Biochemist: The target is the ATP-binding component of an ABC superfamily cystine transporter: MSTIEVKNLTKSFNGNTVLHGVDLTVEKGEVVAIIGPSGSGKTTLLRSINLLEEPDGGTIQVGDVTIHGDQPLGRQKAAIRKLRQEVGFVFQNFNLFPHRTVLENIIEGPVVVKGEKRDVVIARARELLAKVGLKGKEDAFPKRLSGGQQQRVAIARALAMQPEVILFDEPTSALDPELVGEVLSTIRALAEENRTMVIVTHEMSFARDVANRAIFMDEGRIVEQGAAKELFANPQHPRTKLFLEKFLGEKLADEPLSYI

The starting nanobody, numbered sequentially along its chain, is: QVQLVESGGGLVQAGGSLRLSCAASGRISDFYYVGWFRQAPGKERDIVAAISIFEDKTYYADSVKGRFTISRDNAKNTVYLQMNSLKPEDTAVYYCNAQGWELFYYGGYSSWGQGTQVTVSS

Predicted structure:
Amino acid sequence: MSTIEVKNLTKSFNGNTVLHGVDLTVEKGEVVAIIGPSGSGKTTLLRSINLLEEPDGGTIQVGDVTIHGDQPLGRQKAAIRKLRQEVGFVFQNFNLFPHRTVLENIIEGPVVVKGEKRDVVIARARELLAKVGLKGKEDAFPKRLSGGQQQRVAIARALAMQPEVILFDEPTSALDPELVGEVLSTIRALAEENRTMVIVTHEMSFARDVANRAIFMDEGRIVEQGAAKELFANPQHPRTKLFLEKFLGEKLADEPLSYI
Amino acid sequence: QVQLVESGGGLVQAGGSLRLSCAASGRISDFYYVGWFRQAPGKERDIVAAISIFEDKTYYADSVKGRFTISRDNAKNTVYLQMNSLKPEDTAVYYCNAQGWELFYYGGYSSWGQGTQVTVSS
Repeated sequence: MSTIEVKNLTKSFNGNTVLHGVDLTVEKGEVVAIIGPSGSGKTTLLRSINLLEEPDGGTIQVGDVTIHGDQPLGRQKAAIRKLRQEVGFVFQNFNLFPHRTVLENIIEGPVVVKGEKRDVVIARARELLAKVGLKGKEDAFPKRLSGGQQQRVAIARALAMQPEVILFDEPTSALDPELVGEVLSTIRALAEENRTMVIVTHEMSFARDVANRAIFMDEGRIVEQGAAKELFANPQHPRTKLFLEKFLGEKLADEPLSYI
Repeated sequence: QVQLVESGGGLVQAGGSLRLSCAASGRISDFYYVGWFRQAPGKERDIVAAISIFEDKTYYADSVKGRFTISRDNAKNTVYLQMNSLKPEDTAVYYCNAQGWELFYYGGYSSWGQGTQVTVSS
């Protein structure tokens, strides 16, 4: 059963097409990694799923909610609100409220947006903090946290909404190298819980090891996809091979480098 | 898309006052909160004051409590920072920030203004 179904998704910026009719299906419990060069459209695709980027055409379905990209979004507000409650999103930047504690940052969505009882949500938040390795940090403010700790709070905040799927948009790219491992370990633990996840990352070893399926995007199209370990070990498309060449530690192209 | 424009900065002597304005191109009632941040040379950007649109509550950093007042005018889509009893340590670029509901709960993103310089001479 699919959790996400994107069909013929198109997006242009000022007449420049960025997504060229992309199709994506994500099954319940599946972890999908999306890789590709800068400008490939991978971030635009990811952000279209929760309508942070507004598509020009195609459809986006999450659970039982469908958004029609070729129709005015202003007429679809109720559906978009329902969809967004089922989609957690973890950005490169943490965007925690600096005047709120860790606990307050995590509980605000469920209490204010979903109307859940405060004591129930607080109990959930404490369990989530333990899960992300931040037990005892409930009363801290974001300024007191490292970037890695702030990102793990952002993950707990997304989880507190109990989403059907979690989207990760380069979750370690803004972190000092020594902090990357703790965030990746947290995401790995979530993947081991059979959570539905879509991850845009340049951490190739992580993507290979954590994802069920990897998708290589280039120039606004899905060029190649498959089981993650197979795609990384044996890419078939020349563009995929070139992108992965330095990571794999082997020569992927057999063509002579001299051209005449 | 909502744009934020700060104004009201300038040079003032210690003990003086300034009023900063943050004008929004859209309705400020559509945000979860609006706040003022400042960044002194060589320092990180720090929160100064914020107003929660949803709860109609204010927050102030300890360094400005009792001297600064944040307020809003929904009809003009403007948030103000009244800064009294200014000190040289208040010298910074002051930024307006607004965060929408999507950013906090569903992966939205915040909006920032371009900043306005406040310089307090001794």

Structural biologist: All the structures and binding effects here are computed, not measured.

Biochemist: The first candidate combines Ser52→Asp in CDR2 with Phe104→Gly and Gly107→Ile in CDR3. Ser52 grazes target Arg100, Phe104 rests against target Phe97 and Glu108, and Gly107 brushes target Phe89 and Phe91. Is it predicted to at least match the starting design?

Structural biologist: No, it falls short, with no reliable pose. Losing the ring at 104 may cost hydrophobic packing, but any of the replacements could contribute.

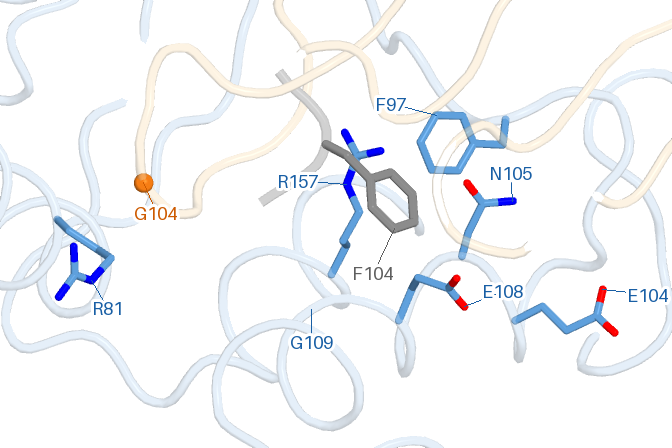
Phe104→Gly overlaid on the earlier pose near target Phe97 and Glu108, with the old side chain gray, the new orange and target residues blue. Each close-up shows one of several predicted models, with close polar atoms joined by dashes; the text follows the consensus of the predictions, so the two can differ.

Biochemist: With only Ser52→Asp and Phe104→Gly, does predicted binding drop?

Structural biologist: Yes, it drops, and the pose is again uncertain. The setback therefore doesn't require isoleucine at 107.

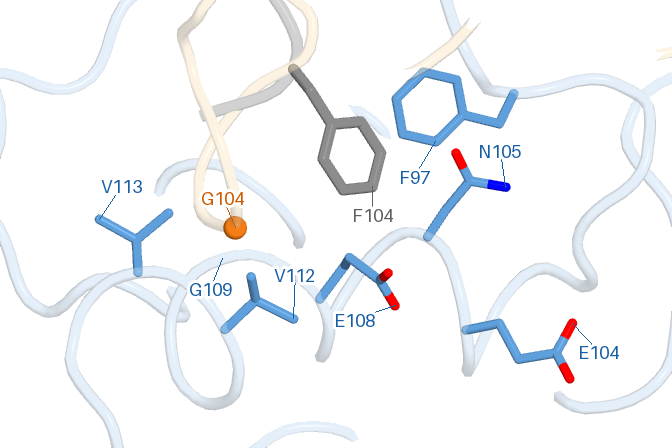
Phe104→Gly overlaid on the earlier pose near target Phe97, Glu108 and Val112.

Biochemist: Take Tyr59→Val in CDR2, with Phe104→Pro and Tyr105→Phe. Tyr59 lies against target His99, and Tyr105 against target Gly109 and Val113. Is that a predicted improvement?

Structural biologist: No, it's a step backward, without a dependable pose. Two aromatic rings disappear, and proline might also distort CDR3.

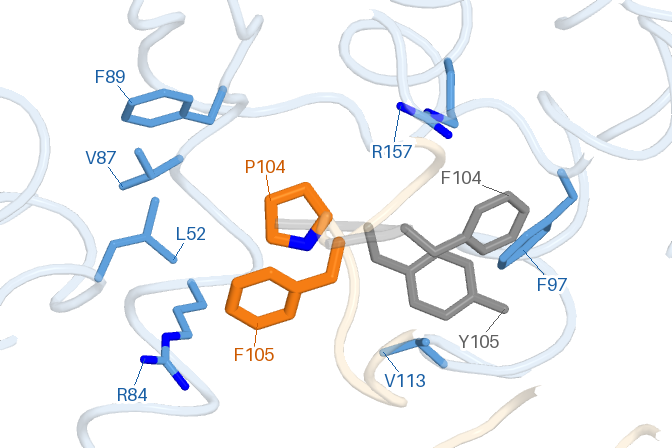
Tyr105→Phe and Phe104→Pro overlaid on the earlier pose near target Phe97 and Val113.

Biochemist: Next come Tyr59→Gln, Leu103→Phe and Gly107→Ile. Leu103, in CDR3, touches target Asn95. I need something at least as good as the running best. Does the prediction clear that bar?

Structural biologist: No, it falls below. No convincing pose emerges, so contacts can't explain why. The starting design remains the running best.

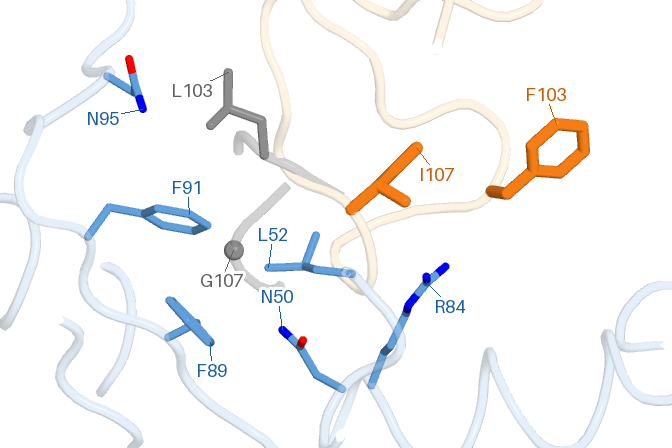
Leu103→Phe and Gly107→Ile overlaid on the earlier pose near target Phe91 and Asn95.

Biochemist: Judge Tyr59→Trp with Leu103→Glu, at those same contacts with target His99 and Asn95. Does computed binding drop?

Structural biologist: No, it climbs, and both replacements carry forward. Trp59 still meets target His99, perhaps more effectively with its broader ring. Glu103 holds no lasting contact, while the binder's Tyr106 gains target Leu52. The credit can't be divided.

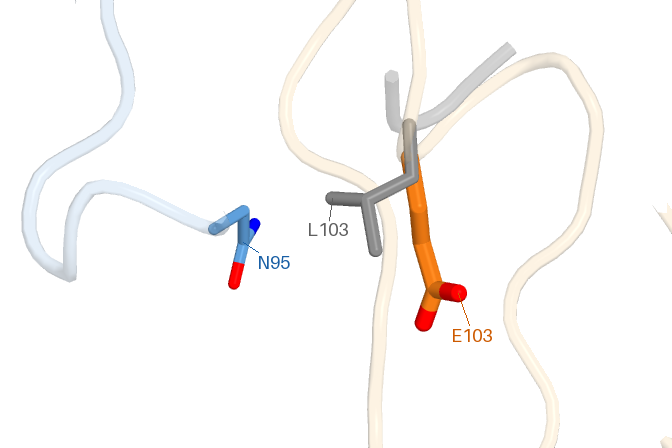
Leu103→Glu near target Asn95.

Biochemist: Now Tyr106→Lys, Gly107→Asp and Gly108→Arg, all in CDR3. Tyr106 nestles among target Asn50, Leu52, Arg84 and Phe89. Both glycines skim target Asn95, and Gly107 also target Phe91. Is this expected to improve on the running best?

Structural biologist: No, it's a large step backward, with no trustworthy pose. Lysine probably suits that partly hydrophobic patch poorly, and the loop may need its flexible glycines.

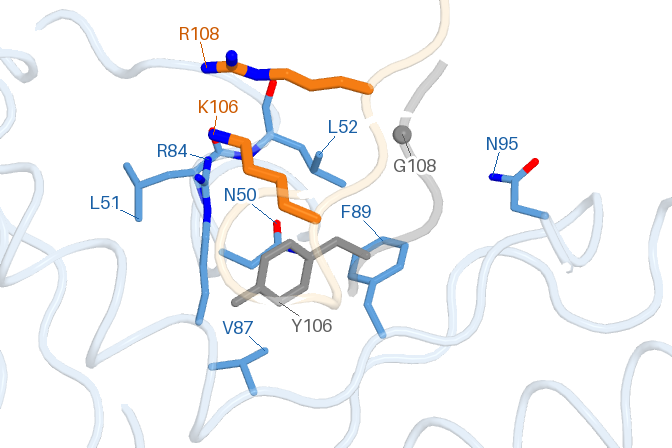
Tyr106→Lys and Gly108→Arg overlaid on the earlier pose near target Leu52, Arg84, Phe89 and Asn95.

Biochemist: Consider Tyr106→Gln and Gly108→Leu, plus Phe54→Tyr in CDR2, where Phe54 leans on target Val112. Does the prediction reach the running best?

Structural biologist: No, it falls far short, and the pose is unresolved. These replacements add no charge, so I suspect the missing ring at 106 or added bulk at 108.

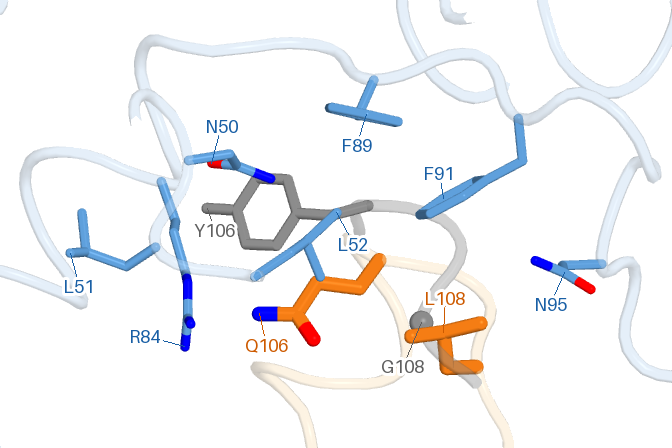
Tyr106→Gln and Gly108→Leu near target Leu52, Phe89 and Asn95.

Biochemist: What about Tyr33→Asn, Glu55→Ser and Phe104→Tyr? Tyr33, in CDR1, contacts target Phe97 and His99. Glu55, in CDR2, forms a salt bridge with target Arg100 but sits near the like-charged target Glu108. Phe104 now also reaches target Gly109. Does predicted binding drop?

Structural biologist: Yes, steeply, leaving no credible pose. Losing the salt bridge or burying a hydroxyl at 104 could be costly, though neither is isolated.

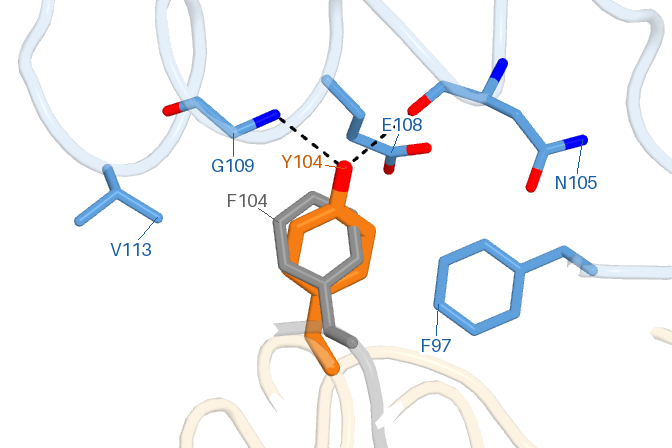
Phe104→Tyr near target Phe97, Glu108 and Gly109.

Biochemist: Then Tyr33→Ile, Glu55→Trp and Tyr105→Gln, with Tyr105 currently against target Val113 and Met161. Is that a computed improvement?

Structural biologist: No, a major step backward, again without a reliable pose. The acid at 55 is gone once more, and glutamine seems a poor partner for those hydrophobic residues.

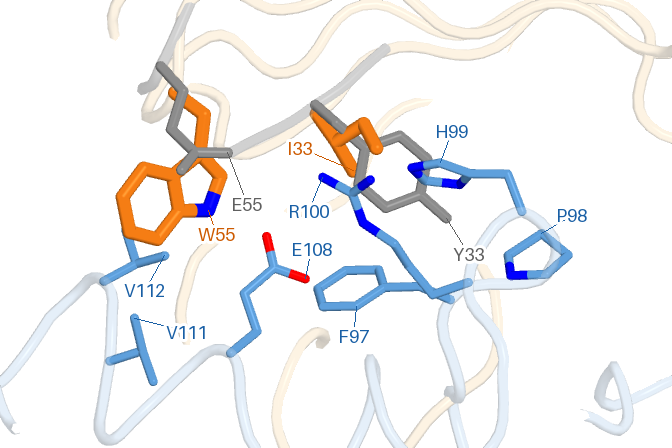
Glu55→Trp and Tyr33→Ile overlaid on the earlier pose near target Phe97, His99 and Arg100.

Biochemist: Take Ser52→Asp, Phe54→Arg and Trp101→Phe. Ser52 grazes target Arg100, Phe54 meets target Val112, and Trp101, in CDR3, meets target Val113. Is this predicted to at least equal the running best?

Structural biologist: Yes, it surpasses it, and all three carry forward. Asp52 forms a salt bridge with target Arg100, while Arg54 has no stable partner. Phe101 settles against target Phe97, Glu108, Gly109, Val112 and Val113, and the binder's Glu55 no longer lies close to target Glu108. Better charge pairing and a snugger ring may both help. Asp52 is evidently tolerated here, which points suspicion for its earlier setbacks toward Phe104→Gly.

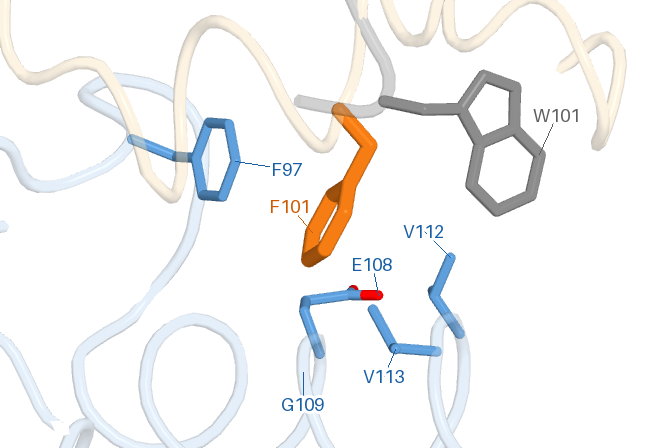
Trp101→Phe near target Phe97, Val112 and Val113, with the old binder overlaid on the new pose.

Biochemist: Judge Tyr33→Ser, Phe104→Gly and Gly107→Ile. Tyr33 contacts target Phe97 and His99. Phe104 lies along target Asn95, Leu96 and Phe97, its backbone hydrogen-bonding to that asparagine. Gly107 brushes target Leu52 and Phe91. Does modelled binding drop?

Structural biologist: Yes, it drops, and the pose moves. Ser33 and Ile107 only graze the old partners, and Gly104 just reaches target Val113. The binder's Glu102 loses its salt bridge to target Arg81. Removing two rings probably leaves too little packing.

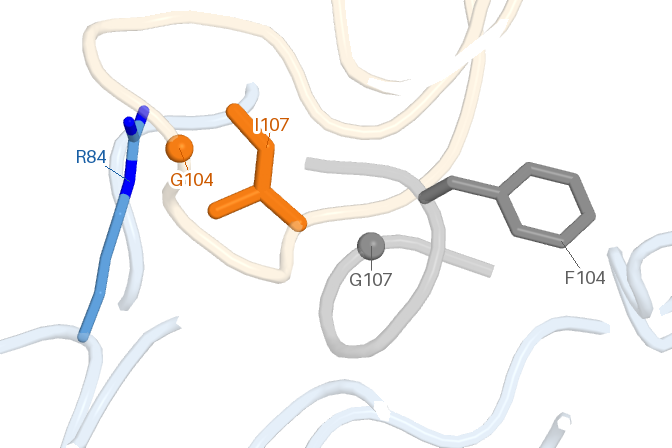
Phe104→Gly and Gly107→Ile near target Arg84, with the old binder overlaid on the new pose.

Biochemist: Next are Tyr33→Asn, Phe101→Tyr and Tyr105→Trp. Tyr33 and Phe101 have the contacts just described, and Tyr105 touches target Gly109, Arg157 and Met161. Is this a predicted improvement?

Structural biologist: Yes, an improvement, and it becomes the running best. The pose shifts, leaving Asn33 lightly touching target His99 and Arg100, and Tyr101 skimming target Val112. Trp105 lies against target Arg84, Val113 and Met161, while Phe104 gains target Val112 and Val113. Those two rings plausibly make up for the lost contacts.

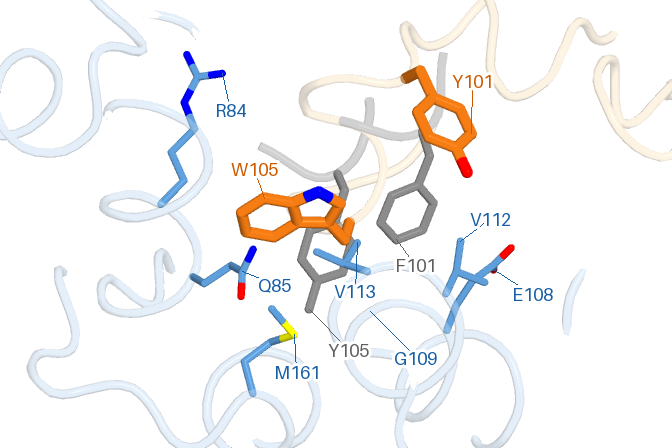
Tyr105→Trp and Phe101→Tyr near target Arg84, Val112, Val113 and Met161.

Biochemist: Now Tyr101→Phe, Phe104→Gly and Gly107→Ile. Tyr101 skims target Val112, Phe104 covers target Phe97, Glu108, Val112 and Val113, and Gly107 brushes target Asn95, Phe97 and Arg157. Does the prediction clear the bar?

Structural biologist: No, it falls far short, in an altered pose. Phe101 meets both target valines and Ile107 meets target Leu52 and Arg84, but Gly104 makes only glancing contact. Glu102 loses its bridge to target Arg81, and Tyr106 its hydrogen bond to target Arg84's backbone. The new packing apparently can't compensate.

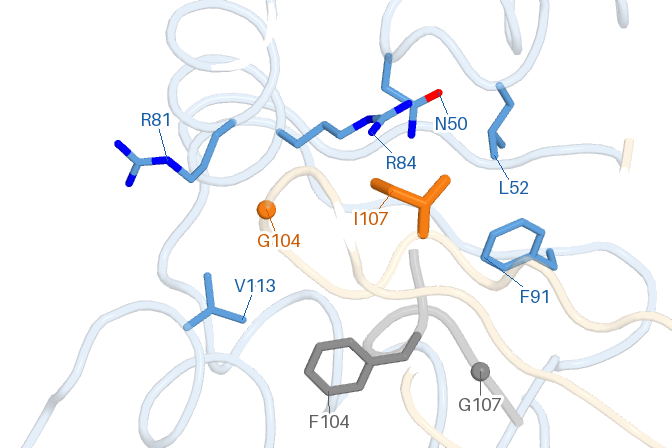
Phe104→Gly and Gly107→Ile near target Leu52, Arg84 and Val113, with the old binder overlaid on the new pose.

Biochemist: Judge Gln99→Met with Gly107→Ile. Gln99, in CDR3, rests on target Phe97, which Gly107 also brushes. Does predicted binding drop?

Structural biologist: Yes, sharply. Met99 keeps that contact, but Ile107 finds no steady partner. The pose shifts, and the binder's Phe104 leaves target Phe97, Glu108 and Val112. Isoleucine may reshape the loop, though methionine could contribute.

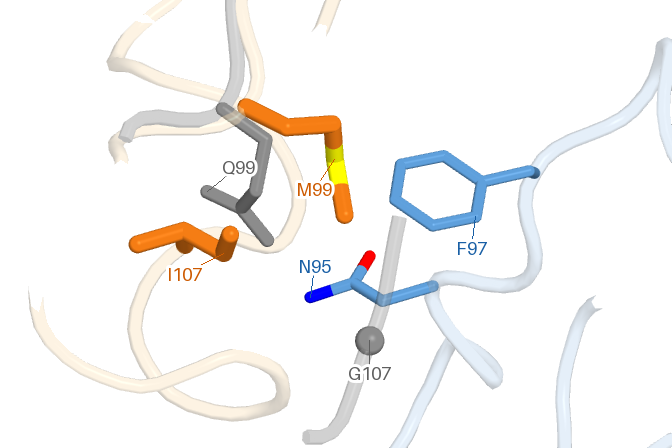
Gly107→Ile and Gln99→Met near target Asn95 and Phe97, with the old binder overlaid on the new pose.

Biochemist: Which design is best overall?

Structural biologist: The one carrying Tyr33→Asn, Ser52→Asp, Phe54→Arg, Tyr59→Trp, Trp101→Tyr, Leu103→Glu and Tyr105→Trp. It is predicted to bind far better than the start, with moderate confidence in its interface. Its sequence is: QVQLVESGGGLVQAGGSLRLSCAASGRISDFYNVGWFRQAPGKERDIVAAIDIREDKTWYADSVKGRFTISRDNAKNTVYLQMNSLKPEDTAVYYCNAQGYEEFWYGGYSSWGQGTQVTVSS

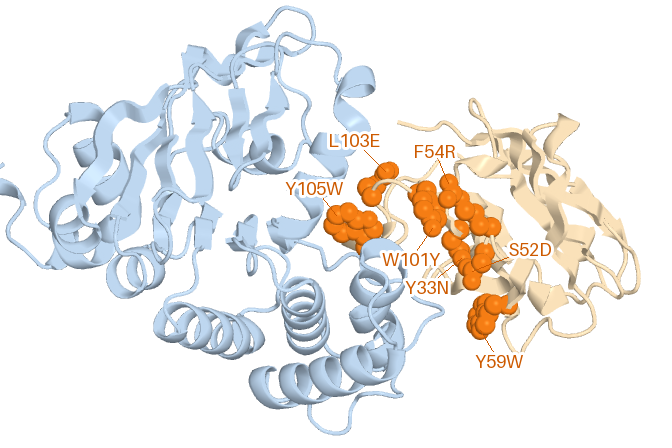
The final complex, with the target pale blue, the binder pale orange and side chains that differ from the start as orange spheres.

Biochemist: What does this target want from a binder?

Structural biologist: The predictions favor an aromatic CDR3: Phe104 over target Phe97, Val112 and Val113, Trp105 against target Arg84 and Met161, and Tyr106 beside target Phe89 and Phe91, hydrogen-bonding to the target backbone. The binder's Tyr32, Gln99 and Tyr109 also surround target Phe97, while its Ile47 and Trp59 meet target His99. Acids suit the target's basic residues, with binder Asp46, Asp52 and Glu102 pairing with target Lys143, Arg100 and Arg81, respectively.

The predictions disfavor replacing the binder's Phe104, Tyr106 or Glu55, or adding bulk at Gly107 or Gly108, whose backbone hydrogen-bonds to target Asn95. Since every candidate combines replacements, each of these preferences is an inference.